Nanobody design against a FeoA family protein from Acidithiobacillus

The nanobody covers a surface of this FeoA family protein that combines a proline-rich loop near the N-terminus, a short helix, and strands bearing both nonpolar and charged side chains.

Target sequence: MNSSIISPPEPLFIGDLRPGDHARVLEITGGKIMQQRLGMLGIRRDTLVRVVHGPGKRGAVLQVGGARVALGWGVIQRVRVAIIPTESPHTGEKT

Starting nanobody: EVQLVESGGGLVRAGGSLRLSCAASLRTPTLVIQSVGWFRQDPGKEREFVAAIIWIHGRTSYPDSVKGRFTISKDNARNAVYLQMNNLKPEDTAVYYCAVYVVSYSRSLPSYYWGQGTQVTVSS

A model of the two together, with the target as the first chain:
């Protein structure tokens, strides 16, 4: 058994999300150019994002901090994420 | 941090059914379940993926070997997951493990927790 590699039962990518989902970026599996381009847009490991529109064949629009960022279809399939619940009912926390 | 309690295993004849349960106790309120999976393992063999559910949307995934026979479901209120196993075959005999994938608000890396396993034995 290969116990040194334990993967989630099914990894999630931005393309697997729905509008309103909040997520944390875990890994960018694309090439160096994609990683650099996303970094310039403020998207790197541990970045918090919220899906505003999409995802779909035309990509997705994310809320990243105070800005909205459009990502193409190829990119949303290569950014691995963890879903984070919305803030607690009393909404006391800021990013 | 996370305690997993598996139950529902046992001995059943081929063609029969069993329902496995996995209850997760989250010790801290900052932990967020991402997905839950069932895996199985015969002695001396690799652990095999059996079923998974993405917590927030409820999307499920199965390998071809169990598709149509096994169904994973969840209970949000109890942080529990169930595996309904129908039309069981002798080759389904294994120790079944529940695994939960969690992320903390404050931590960068996800964490996995495994249950101790429950034996399922299908006799011909």

All structures and effects described here come from computation, not from experiment. Each mutant is compared with the template, the best design up to that point. Mutations are always in the binder, and the target's residues are marked as such.

1. What happens with p.Tyr105Phe, p.Ser108Gly and p.Pro110Leu in CDR3? Tyr105 rests on target Ile84 and Pro85, its backbone bonding to target Arg24. Ser108 hydrogen-bonds to target Asp46, and Pro110 grazes target Leu26. Prediction: a weaker binder is expected, so the starting design remains the template. No reliable binding arrangement emerges. Losing the serine's bond or altering the loop's flexibility could be responsible.

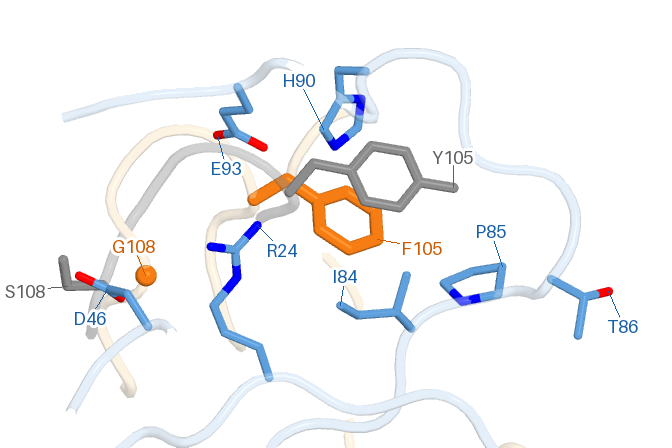
Mutations p.Tyr105Phe and p.Ser108Gly, old side chains gray and new ones orange, with target Arg24, Asp46, Ile84 and Pro85 in blue. In every panel, a dashed line is a polar contact in that particular model; the text follows the consensus of the predictions, so the two can differ.

2. How do p.Thr28Ser, p.Ser35Arg and p.His57Asn fare? In CDR1, Thr28 has no lasting contact and Ser35 brushes target Pro9. In CDR2, His57 lies against target Arg18 and hydrogen-bonds to target Asp21. Prediction: the set is advantageous and becomes the template. Arg35 meets target Pro9, Leu12 and the Glu10 backbone, and forms a salt bridge with target Asp16 while Arg59 loses its own. Asn57 keeps the histidine's contacts and adds a bond from its backbone to target Arg18. Arginine's reach plausibly helps, though its share is not isolated.

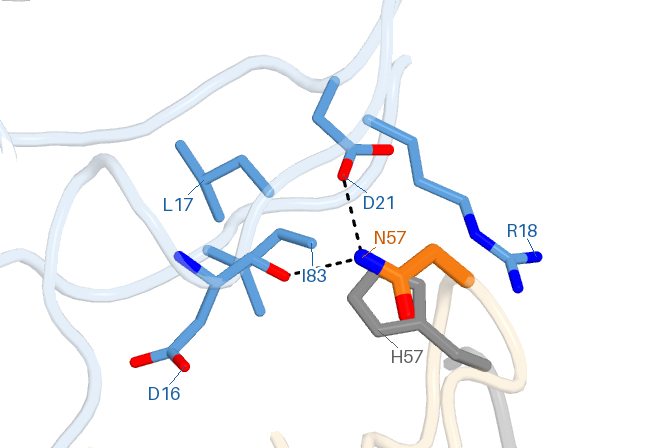
Mutation p.His57Asn with target Asp16, Arg18 and Asp21.

3. What follows from p.Gly37Asn and p.Val100Ile? Both original residues just reach target Pro9. Prediction: the pair is severely damaging and is dropped. The mutant cannot be placed with confidence, perhaps because larger side chains crowd the proline or disturb the nanobody's core.

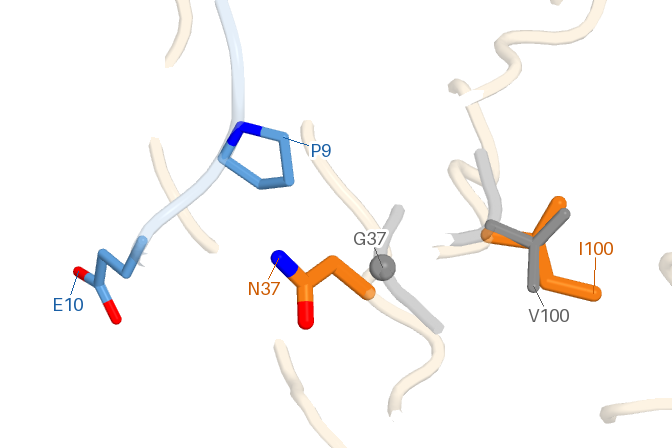
Mutations p.Gly37Asn and p.Val100Ile beside target Pro9 and Glu10.

4. What do p.Ile56Tyr, p.Arg107Asn and p.Tyr112Met do? Ile56 covers target Ile83, Ile84 and Pro85, Arg107 skims target Arg24, and Tyr112 lies on target Pro8 and Pro9. Prediction: they are tolerated without clear gain, and the template stands. Tyr56 retains target Ile83 and Pro85, Met112 retains both prolines, and Asn107 has no stable partner. Largely preserved nonpolar contact probably explains the tie.

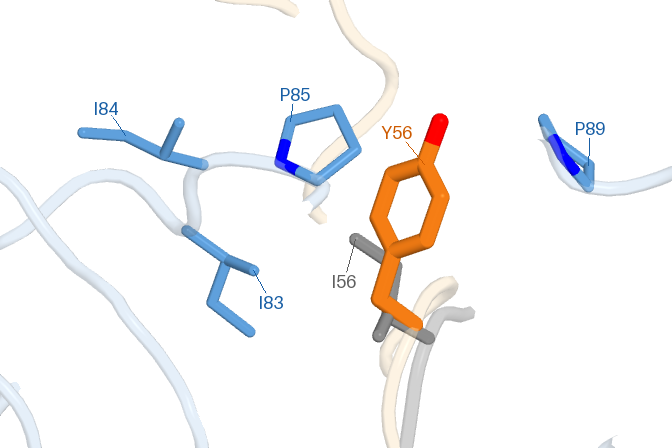
Mutation p.Ile56Tyr with target Ile83, Ile84 and Pro85.

5. What is the effect of p.Val103Phe alone? This CDR3 valine sits against target Ala82. Prediction: the mutant is expected to be a stronger binder and is carried forward. Phe103 spans target Leu26, Ala82 and Ile84. The ring likely buries a nonpolar patch too wide for valine to cover.

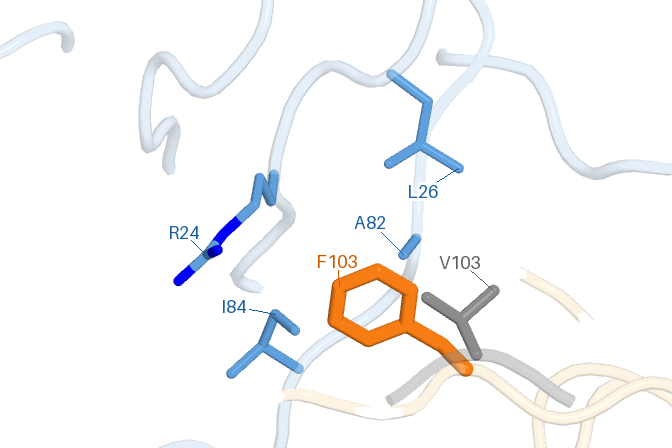
Mutation p.Val103Phe among target Arg24, Leu26, Ala82 and Ile84.

6. How does the binder respond to p.Tyr105Met and p.Pro110Thr? Tyr105 now leans on target Ile84, and Pro110 lightly touches target Arg80. Prediction: the pair is advantageous, and both are kept. Met105 only grazes target Arg24, as Thr110 does target Leu26 and Arg80, while Arg59 loses a bond to the backbone of target Leu17. These contacts do not explain the gain.

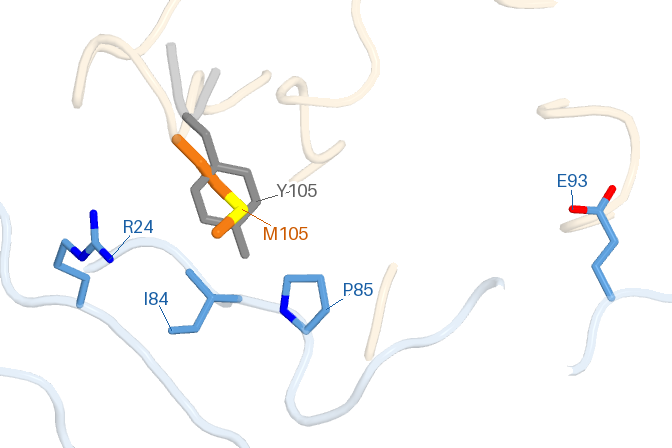
Mutation p.Tyr105Met with target Arg24, Ile84 and Pro85.

7. What comes of p.Asn57His, p.Tyr101Arg and p.Phe103Trp? Asn57 touches target Arg18 and bonds to target Asp21 and the Asp16 backbone. Tyr101 rests on target Pro11 and bonds to target Arg80. Phe103 covers its patch plus target Arg24. Prediction: this is expected to be a weaker binder and is set aside. His57 loses the bonds to both aspartates, and Trp103 loses target Leu26. Arg101 engages target Pro9 through Pro11 but brings positive charge near target Arg80, so repulsion may compound the losses.

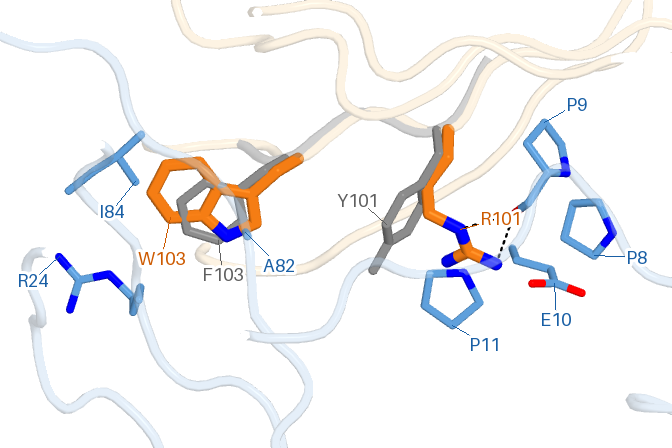
Mutations p.Tyr101Arg and p.Phe103Trp with target Pro9, Glu10, Pro11, Ala82 and Ile84.

8. What about p.Phe103Ile with p.Tyr112Phe? Phe103 contacts target Arg24, Leu26, Ala82 and Ile84. Tyr112 covers target Pro8 and Pro9 and bonds to the latter's backbone. Prediction: the combination is damaging, leaving the template unchanged. Ile103 reaches only target Leu26 and Ala82, and Phe112, lacking the hydroxyl, merely rests on target Pro9. Framework Trp114 also loses target Ser7 and Pro8. Thinner coverage of both areas is a likely cause.

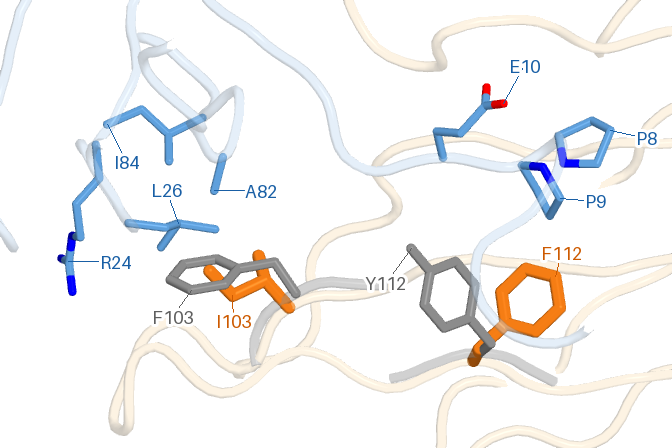
Mutations p.Phe103Ile and p.Tyr112Phe with target Pro8, Pro9, Leu26 and Ala82.

9. How do p.Gly37Tyr, p.Ile54Thr and p.Thr110Asp compare? Gly37 brushes target Pro9, Ile54 presses on target Leu12 and Asp16, and Thr110 skims target Leu26 and Arg80. Prediction: a much weaker binder is expected, and none is kept. Tyr37 reaches target Pro8 and Pro9, and Asp110 forms a salt bridge with target Arg80. However, Thr54 loses target Asp16, Arg35 loses target Pro9, and Phe39 loses target Pro8. The tyrosine may win its contacts by displacing those of its neighbours.

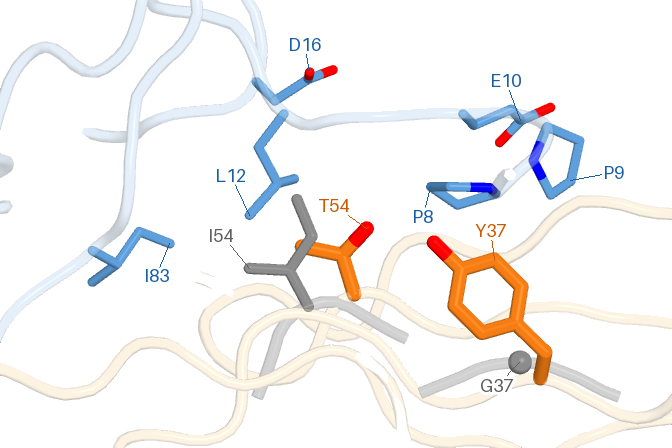
Mutations p.Ile54Thr and p.Gly37Tyr with target Pro8, Pro9, Leu12 and Asp16.

10. What results from p.Gln34Phe and p.Phe103Met? Gln34 touches target Leu12 and Ala82 and bonds to the backbone of target Ile83, while Phe103 covers the patch around target Ala82. Prediction: they are highly damaging and are discarded. No dependable complex is obtained. Phenylalanine cannot supply glutamine's hydrogen bond and methionine lacks a flat ring, either of which may matter.

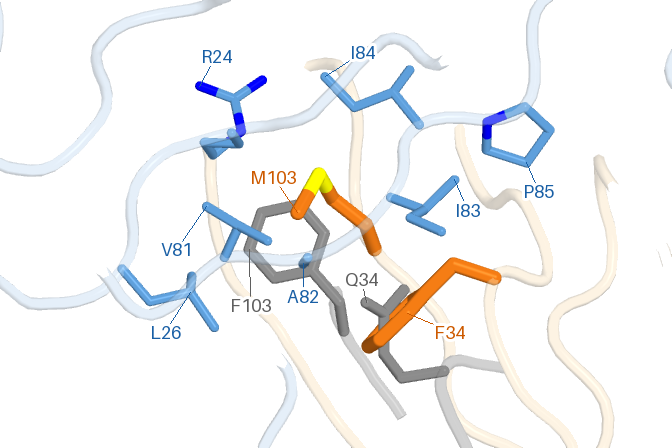
Mutations p.Phe103Met and p.Gln34Phe with target Leu26, Ala82, Ile83 and Ile84.

11. Where do p.Arg35Lys, p.Asn57Phe and p.Tyr112Asp lead? Arg35 pairs with target Asp16 and bonds to the backbone of target Glu10 and Pro11. Asn57 bonds to target Asp16 and Asp21, and Tyr112 holds target Pro8 and Pro9. Prediction: the template stays, as the mutant is expected to be a far weaker binder. Lys35 loses the salt bridge and the bond to target Pro11, Phe57 touches target Leu17, Arg18 and Asp21 without hydrogen bonding, and Asp112 touches only target Pro9. Dismantling this polar network is probably costly.

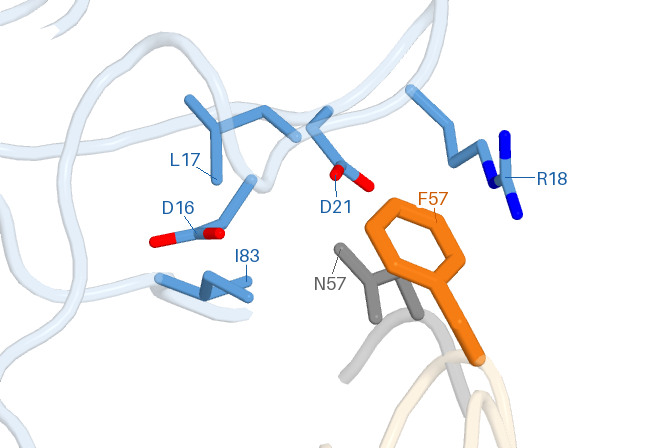
Mutation p.Asn57Phe with target Asp16, Leu17, Arg18 and Asp21.

12. What do p.Val32Ile and p.Tyr101Leu bring? Val32 sits on target Pro85, while Tyr101 contacts target Pro11 and bonds to target Arg80. Prediction: the pair is advantageous and joins the template. Ile32 keeps target Pro85, Leu101 only skims target Pro9 through Leu12, and Tyr112 loses its bond to target Pro9. The contacts offer no clear reason for the improvement.

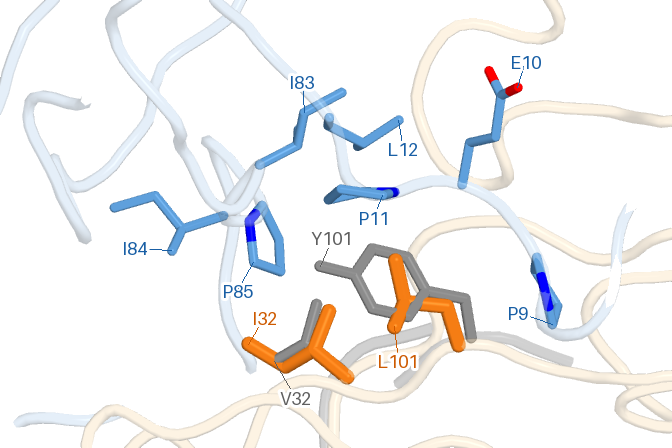
Mutations p.Tyr101Leu and p.Val32Ile with target Pro9, Pro11, Leu12 and Pro85.

13. How do p.Pro29Leu and p.Phe103Leu turn out? Pro29 has no persistent contact, whereas Phe103 meets target Arg24, Leu26, Ala82 and Ile84. Prediction: a weaker binder is expected, and the template is retained. Leu29 also lacks a partner, and Leu103 holds only target Ala82. The shrunken footprint is the likelier cause, although removing proline could also alter CDR1.

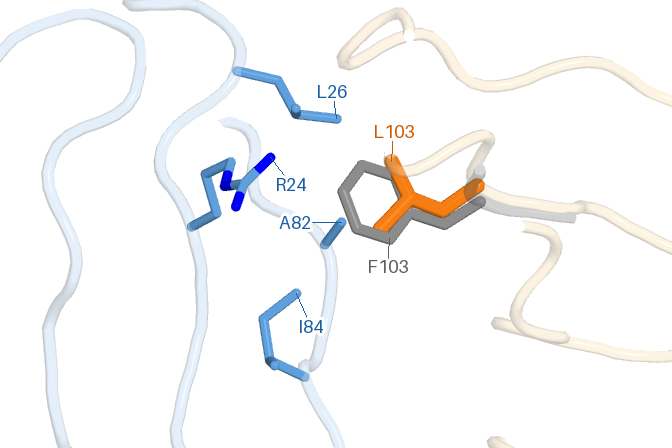
Mutation p.Phe103Leu with target Arg24, Leu26, Ala82 and Ile84.

14. What happens with p.Ile56Glu, p.Asn57Gln and p.Phe103Lys? Ile56 lies along target Ile83 through Pro85, Asn57 bonds to target Asp16, Arg18 and Asp21, and Phe103 covers the patch around target Ala82. Prediction: the set is severely damaging and goes no further. Its position on the target is uncertain. Charged groups probably suit these nonpolar sites poorly, since burying them strips away water.

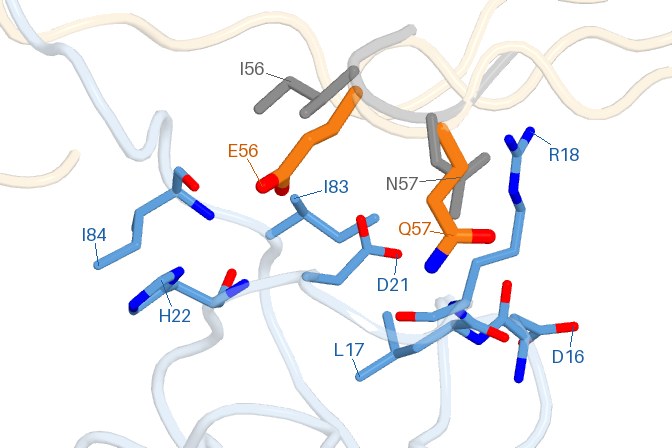
Mutations p.Asn57Gln and p.Ile56Glu, overlaid on the template's pose, with target Asp16, Arg18, Asp21 and Ile83.

15. What is the effect of p.Arg35Tyr, p.Ile56Trp and p.Arg59Thr? Arg35 engages target Glu10, Leu12 and Asp16, Ile56 covers target Ile83 through Pro85, and Arg59 bonds to the backbone of target Gly15, Asp16 and Leu17. Prediction: they are damaging and are not adopted. Tyr35 rests on target Pro9 and Leu12, Trp56 keeps target Ile83 and Pro85, and Thr59 bonds to target Arg18 instead. These contacts apparently cannot replace the arginines' salt bridge and hydrogen bonds.

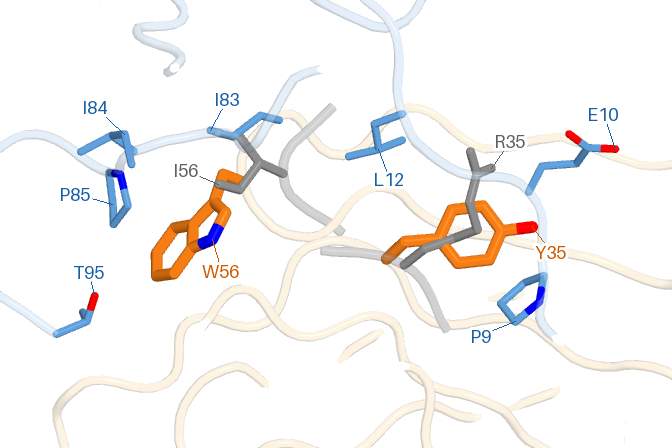
Mutations p.Arg35Tyr and p.Ile56Trp with target Pro9, Leu12, Ile83 and Pro85.

16. What follows from p.Ile56Phe, p.Asn57His and p.Phe103Ile? The nonpolar footprints of Ile56 and Phe103 meet at target Ile84, and Asn57 bonds to target Asp16, Arg18 and Asp21. Prediction: the mutant is expected to be a much weaker binder, so the template holds. Neither Phe56 nor Ile103 reaches target Ile84, although Met105 now does, and His57 keeps only target Arg18. Arg35, Ile54 and Arg59 also lose contacts, suggesting that the disturbance spreads.

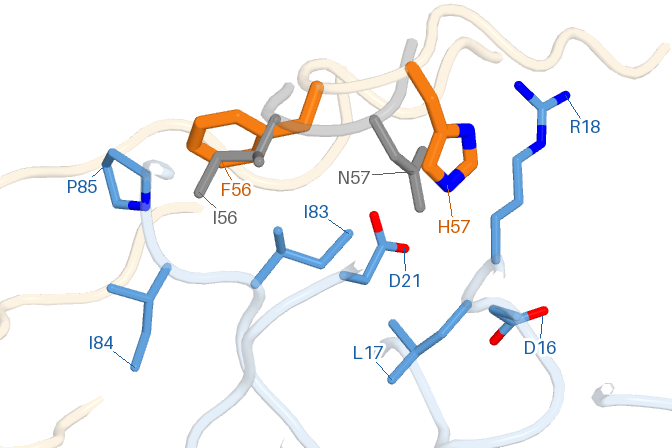
Mutations p.Asn57His and p.Ile56Phe with target Asp16, Arg18, Asp21, Ile83 and Pro85.

17. How do p.Ser108Gln, p.Leu109Glu and p.Tyr112Ser fare? Ser108 bonds to target Arg24 and Asp46, Leu109 has no regular partner, and Tyr112 lies on target Pro8 and Pro9. Prediction: a stronger binder is expected, and all three are kept. Gln108 bonds to target Arg24 and, through its own backbone, to target Arg45. Glu109 forms salt bridges with target Arg45 and Arg80, while Ser112 scarcely reaches the prolines. Complementing the positive charge plausibly outweighs the lost packing.

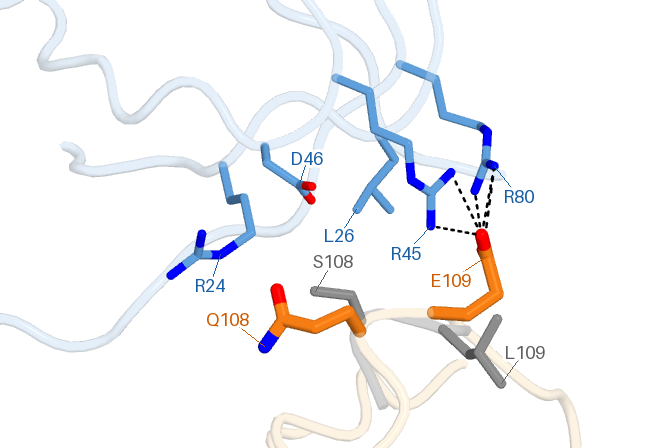
Mutations p.Ser108Gln and p.Leu109Glu with target Arg24, Arg45, Asp46 and Arg80.

Mutant 17 is the best design overall and is expected to be a far stronger binder than the starting nanobody, with a confidently modelled interface. It carries p.Thr28Ser, p.Val32Ile, p.Ser35Arg, p.His57Asn, p.Tyr101Leu, p.Val103Phe, p.Tyr105Met, p.Ser108Gln, p.Leu109Glu, p.Pro110Thr and p.Tyr112Ser.

Final sequence: EVQLVESGGGLVRAGGSLRLSCAASLRSPTLIIQRVGWFRQDPGKEREFVAAIIWINGRTSYPDSVKGRFTISKDNARNAVYLQMNNLKPEDTAVYYCAVLVFSMSRQETSSYWGQGTQVTVSS

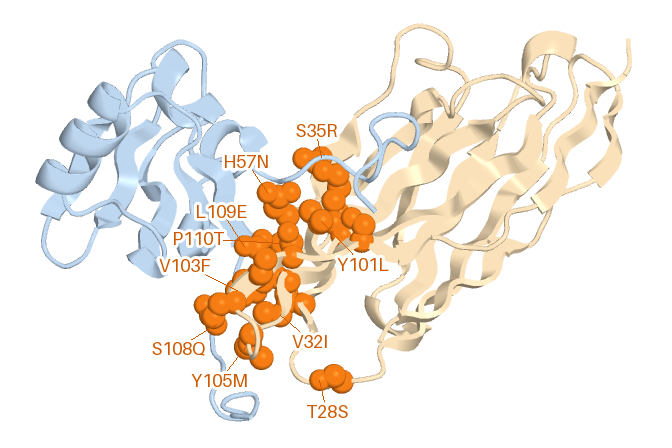
The final complex, target pale blue and binder pale orange, with side chains that differ from the start as orange spheres.

On this target's nonpolar surface, the predictions favor phenylalanine at binder position 103, spanning target Leu26, Ala82 and Ile84. Only that mutation is tested alone, so the other preferences are inferred from combinations. Isoleucines at 32, 54 and 56 cover target Pro85, Leu12 and Ile83, while framework Phe39 and Trp114 meet the proline-rich loop.

For the polar surface, they favor Gln34 bonding to the backbone of target Ile83, Arg35 pairing with target Asp16, and compact Asn57 and long Arg59 supplying hydrogen bonds around the helix. Gln108, acidic Glu109 and Thr110 suit the basic patch of target Arg24, Arg45 and Arg80. Aromatic rings appear dispensable at 101, 105 and 112.

The predictions argue against enlarging Gly37, replacing Phe103, putting charge at 56 or positive charge at 101, and trading the hydrogen-bonding side chains at 34, 35 and 57 for aromatic rings.